# Editing a minibinder against an anti-sigma-factor antagonist

Our target is an anti-sigma-factor antagonist from Methanoregulaceae, or possibly one domain of it.

Target sequence: MDLPETTFTLTVAKHDTAAILSVKGRIDATTAGEFEGAINSHIGMGERQIILDLSGLAYISSGGLRVLLATAKKLHSNGDRFVLCGLSVEVQKVMNLAGFTTIFSIYATVSDALAAVSSPK

Starting binder sequence: PRRRFRRLSRRERRVFLRLLIRFFRKFGGGSNSFFAVVVRFYLESDEDDEEVEQFLRIVLEFFERLQAGDEESAEEFEEAFEELVEAAQ

Nothing here rests on measured binding: every structure and every effect is a prediction.

## Trial 1: E53K and L60A

If we engineer E53K and L60A into the binder, the target is predicted to find it a much looser partner. In the parent, our best design so far, Leu60 on helix 3 rests against the target's Ser62, Leu65 and Arg66, while Glu53 just grazes Arg66. The variant cannot be placed reliably, so we have no new contacts to read. Alanine probably leaves a hollow, and lysine brings a positive charge near an arginine; either could be responsible. We keep the parent.

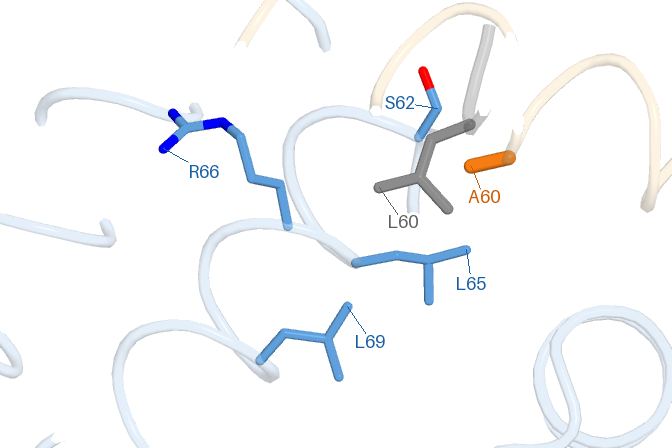
L60A beside the target's Ser62, Leu65, Arg66 and Leu69, with the old side chain in gray, the new one in orange and target residues in blue. The close-ups each come from a single predicted structure, whose polar contacts are dashed; only those that persist from model to model count as bonds in the text.

## Trial 2: D46E

Introduced into the binder, D46E has essentially no effect on predicted binding. Asp46, in the loop after helix 2, hydrogen-bonds to the target's Lys73 through its backbone, and glutamate does the same. With that bond and the negative charge both preserved, the extra length seems to matter little. The parent stays.

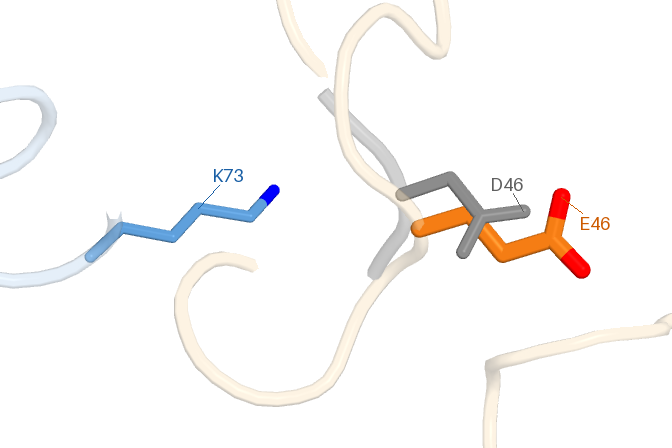
D46E next to the target's Lys73.

## Trial 3: F35N and L56A

We check F35N with L56A in silico, and the pair looks like a major downgrade. The parent's Phe35, on helix 2, lies against the target's Ala98, and its Leu56, on helix 3, meets the target's Leu69. No dependable bound arrangement emerges for the variant. Both replacements remove hydrophobic surface, which is a plausible cause, though we cannot divide the blame. We drop both.

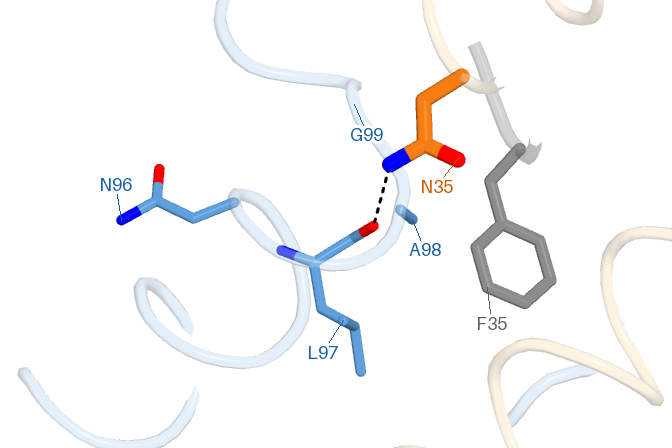
F35N near the target's Asn96, Leu97, Ala98 and Gly99.

## Trial 4: R40Y and L43E

Build in R40Y and L43E, and we expect the target to hold the binder far more loosely. Both sit on helix 2, where Arg40 has no lasting contact with the target and Leu43 nestles against the target's Lys73 and Ile103. The variant's position is uncertain. You might hope glutamate would pair with the lysine, but much of a lysine side chain is hydrocarbon, and burying a charge beside isoleucine is costly. That makes L43E the likelier culprit, without clearing R40Y. Neither is kept.

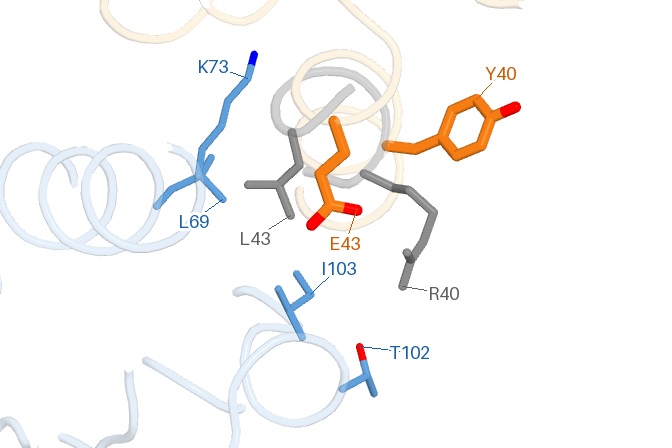
L43E and R40Y, with the target's Leu69, Lys73, Thr102 and Ile103.

## Trial 5: L60T and F63Q

Together, L60T and F63Q severely impair predicted binding. We have met the binder's Leu60; one turn along, Phe63 fits among the target's Leu65, Val94, Leu97 and Ala98. That is a thoroughly nonpolar patch, with little to offer a glutamine amide, and threonine is smaller and more polar than leucine. The variant has no trustworthy placement, so lost hydrophobic packing remains an inference about the pair. We stay with the parent.

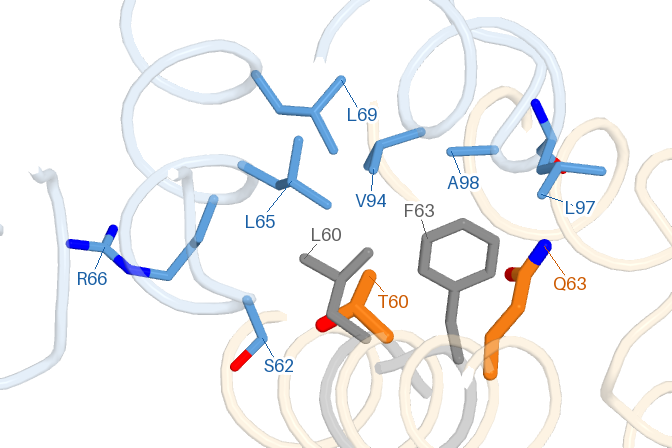
L60T and F63Q laid onto the parent's pose, with the target's Ser62, Leu65, Arg66, Leu69, Val94, Leu97 and Ala98.

## Trial 6: Y42F

Checked by computation, Y42F looks like a downgrade. Tyr42, on the binder's helix 2, lies across the target's Leu69, Ala70 and Lys73, and its backbone hydrogen-bonds to Lys73. Phenylalanine lacks only the hydroxyl, yet the way it binds is no longer clear. Notice that the parent's hydrogen bond does not use that hydroxyl, so the contacts do not explain the loss. Tyrosine stays.

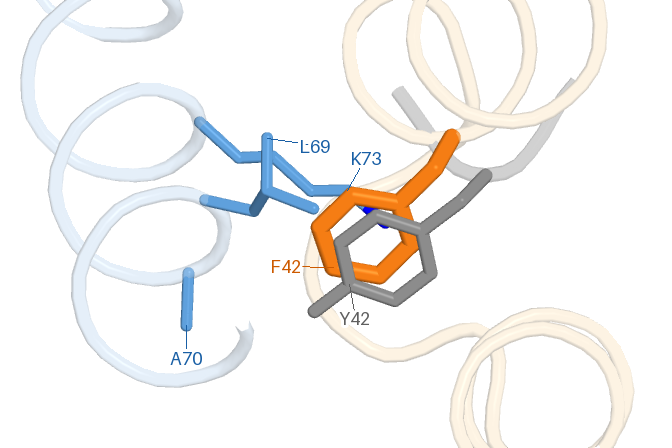
Y42F beside the target's Leu69, Ala70 and Lys73.

## Trial 7: V39T and Y42V

With V39T and Y42V engineered in, the binder is predicted to be a far looser partner. The parent's Val39 touches the target's Leu69 and Ile103. Threonine has much the same shape but puts a hydroxyl in that oily spot, while valine at 42 gives up the ring's reach. Either could contribute, and the variant cannot be positioned well enough to tell. Since phenylalanine also fared worse, a ring alone does not seem to be all that position 42 needs. We discard the pair.

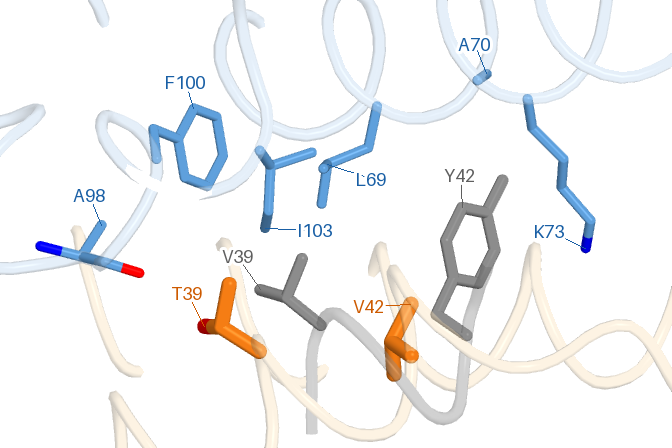
V39T and Y42V laid onto the parent's pose, with the target's Leu69, Ala70, Lys73, Ala98, Phe100 and Ile103.

## Trial 8: L43M and V59A

When we introduce L43M and V59A, predicted binding improves greatly. Met43 keeps leucine's contacts with the target's Lys73 and Ile103, and also reaches Leu69 and Ala72. A longer, flexible, nonpolar side chain plausibly fills this site better, which would also fit the poor showing of the variant with glutamate here. Position 59, on the binder's helix 3, makes no regular target contact as valine or alanine, but it could affect how the helices settle, so we cannot credit methionine alone. Both replacements go into the new parent.

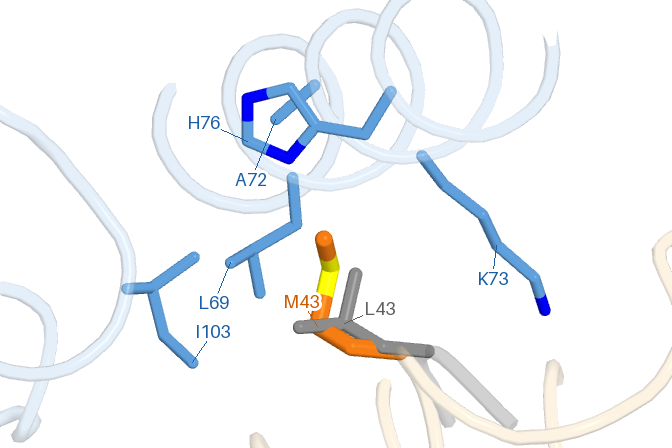
L43M among the target's Leu69, Ala72, Lys73, His76 and Ile103.

## Trial 9: D46P

Our in silico check of D46P suggests an upgrade. Proline keeps the backbone hydrogen bond to the target's Lys73, while the binder's neighboring Ser45 loses its side-chain bond to that lysine. So the contacts alone do not account for the gain. Proline restricts the backbone and may hold the loop in a useful shape, something the earlier glutamate would not do. We carry D46P forward, alongside L43M and V59A.

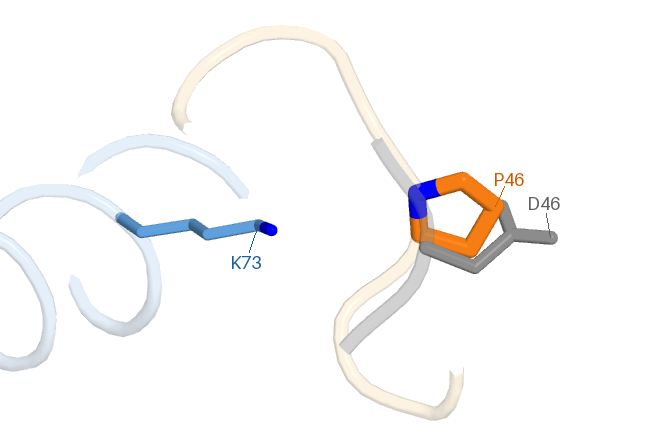
D46P next to the target's Lys73.

## Trial 10: E64Q and G69E

If E64Q and G69E go in together, the target is expected to find the binder a much looser partner. Glu64, on helix 3, hydrogen-bonds to the target's Tyr59 and to both the side chain and backbone of Ser62. Gln64 still lies against Ser61 and Ser62, but bonds only to the target's backbone, at Ile60 and Ser62. The binder's Phe63 also loses touch with the target's Val94. Position 69, in a binder loop, has no consistent target contact either way, although replacing a glycine can strain a turn. This trial cannot separate those explanations, and the parent stands.

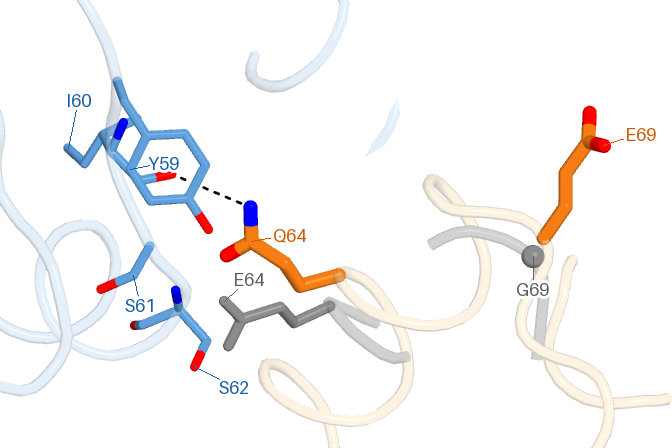
E64Q and G69E, with the target's Tyr59, Ile60, Ser61 and Ser62.

## Trial 11: L19R and E64Q

Introducing L19R with E64Q leaves predicted binding about the same. Position 19, on the binder's helix 1, does not engage the target before or after. Gln64 gives up the hydrogen bond to the target's Tyr59, but keeps those to Ser62 and still rests against Ser61. An amide can apparently stand in for the carboxylate here. With no gain, we adopt neither replacement.

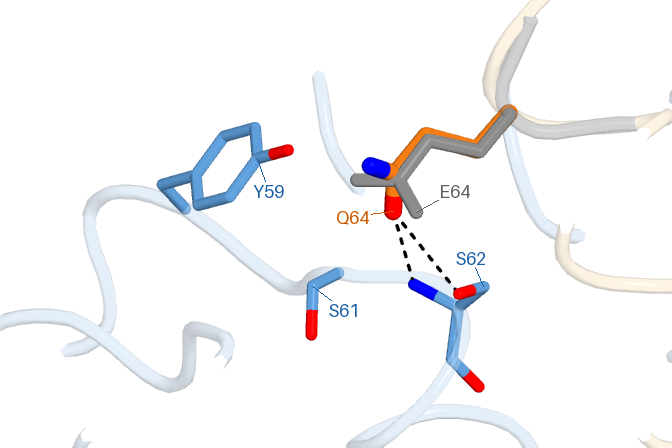
E64Q from the L19R pairing, beside the target's Tyr59, Ser61 and Ser62.

## Trial 12: E64Q and A74L

Run E64Q and A74L through the calculation, and they look like a wash. Gln64 again holds the target's Ser62 and lets go of Tyr59. Position 74, on the binder's helix 4, forms no stable contact with the target as alanine or leucine, so the added bulk seems to have nothing there to grip. The parent is unchanged.

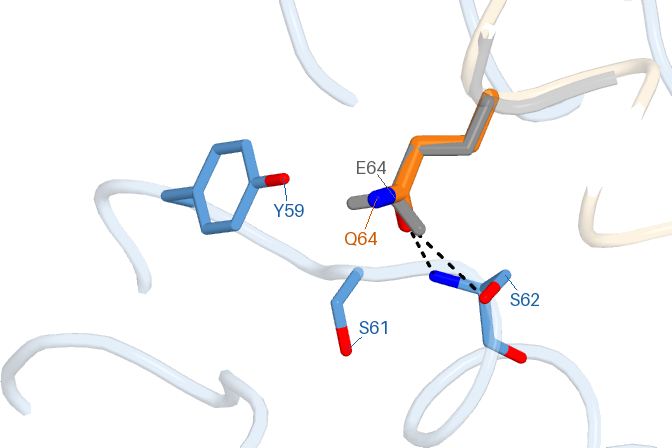
E64Q from the A74L pairing, beside the target's Tyr59, Ser61 and Ser62.

## Trial 13: E64Q

Engineer in E64Q alone, and the target is predicted to find an essentially unchanged partner. Glutamine stays against the target's Ser61 and Ser62 and bonds to the Ser62 backbone, but the bonds to the Tyr59 and Ser62 side chains go. So does one between the binder's Glu47 and the target's Ser77. Now think back to trial 10: since E64Q is tolerated by itself, that large loss probably came from G69E or from the combination. We keep Glu64.

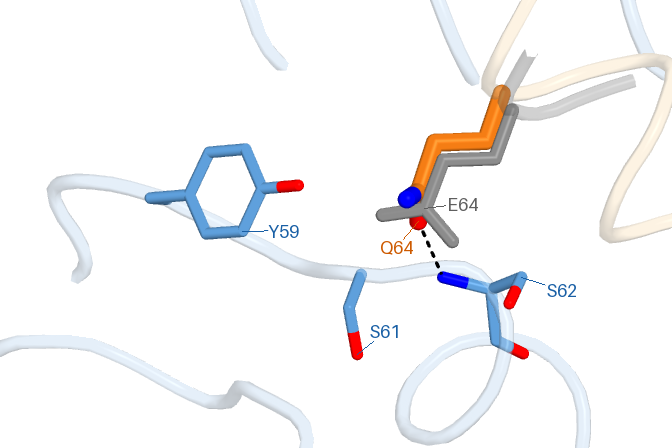
E64Q alone, beside the target's Tyr59, Ser61 and Ser62.

## Trial 14: A74L and F77T

When introduced together, A74L and F77T make little difference to modelled binding. Both positions are on the binder's helix 4, and neither old nor new side chains keep up a contact with the target. Elsewhere, a salt bridge that the parent makes from Glu53 to the target's Arg66 disappears, hinting that it contributes little. We pass over both replacements.

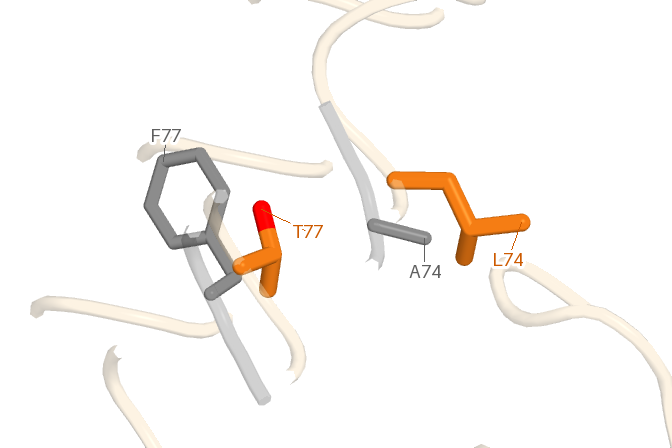
A74L and F77T, with no target residue close enough to be drawn.

## Trial 15: A74L

On its own, A74L also computes as a wash. Leucine, like alanine, stays out of the interface. The binder's loop does lose its hydrogen bonds from Pro46 to the target's Lys73 and from Glu47 to the target's Ser77, which suggests that these polar links can come and go at little cost. Alanine stays.

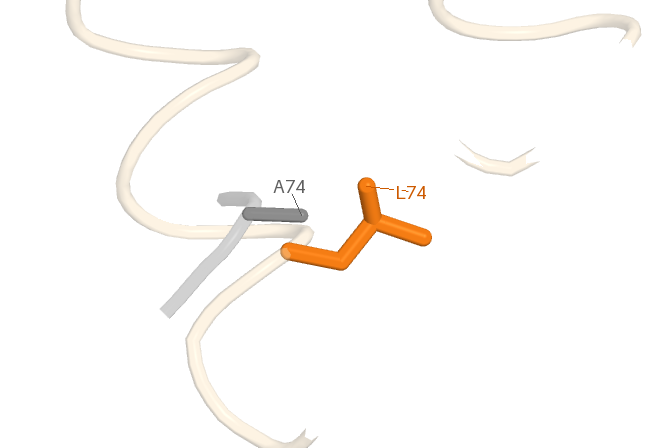
A74L, with no target residue close enough to be drawn.

## Trial 16: E53D

If we put E53D into the binder, we expect the target to hold it about as tightly as before. Glu53 forms a salt bridge with the target's Arg66, whereas the shorter aspartate only brushes it. Salt bridges open to water often add little, because water competes for both charges, and that may be the case here. We retain glutamate.

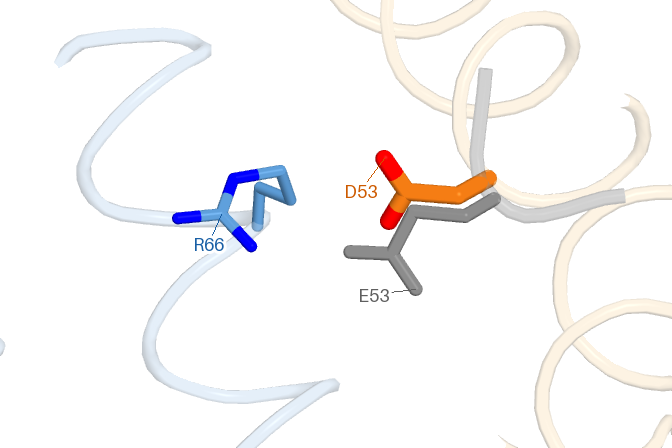
E53D near the target's Arg66.

## Trial 17: S45P

Introducing S45P sharply impairs predicted binding. The parent's Ser45 hydrogen-bonds through its backbone to the target's Lys73, and the variant gives no credible bound structure. Proline here, directly before Pro46, may force the loop out of shape or disturb the end of helix 2. The same residue can evidently suit one loop position and not its neighbor. We keep serine.

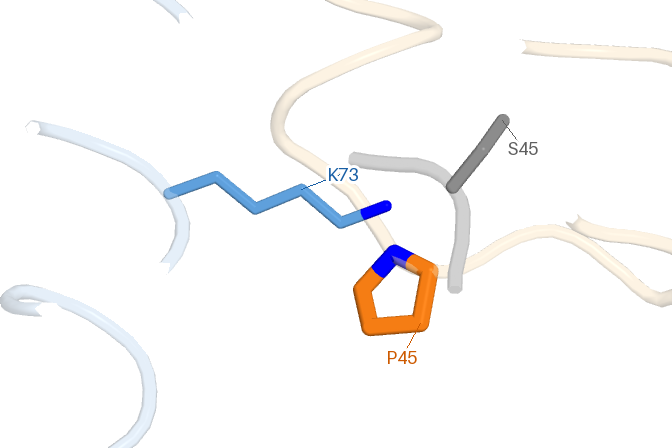
S45P next to the target's Lys73.

## The resulting design

The best design overall is the one from trial 9, carrying L43M, D46P and V59A. It is predicted to bind far better than the starting binder, and its interface is modelled with confidence.

Final binder sequence: PRRRFRRLSRRERRVFLRLLIRFFRKFGGGSNSFFAVVVRFYMESPEDDEEVEQFLRIALEFFERLQAGDEESAEEFEEAFEELVEAAQ

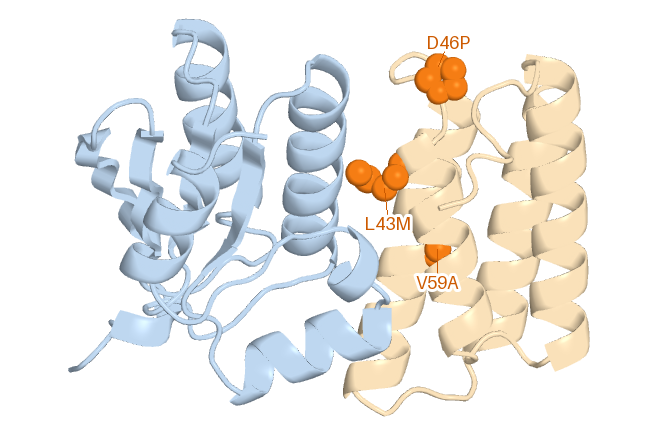
The whole final complex, with the target in pale blue, the binder in pale orange and the side chains that differ from the start as orange spheres.

## What this target wants from a binder

The predictions favor hydrophobic coverage of the target helix running from Ser62 to Lys73 and of the patch beside it. On the binder's helix 2, that means Val39 against the target's Leu69 and Ile103, tyrosine specifically at 42, and a long nonpolar side chain at 43, where methionine does best in the company of Ala59. On helix 3, it means leucines at 56 and 60 and an aromatic Phe63 among the target's Leu65, Val94, Leu97 and Ala98. Most evidence for these positions comes from paired replacements, so it supports the group more firmly than any one member.

Around that core, the predictions favor a binder loop with Ser45 and Pro46 presenting its backbone to the target's Lys73. The polar contacts are more forgiving: glutamate or glutamine serves at 64, by the target's Ser62, and glutamate or aspartate at 53, by Arg66. The replacements tried on helices 1 and 4 bring no predicted gain.

What the predictions advise against is shrinking the hydrophobic side chains at the interface or making them polar, removing the hydroxyl of Tyr42, putting proline at 45 and, less certainly, replacing the binder's Gly69 with glutamate.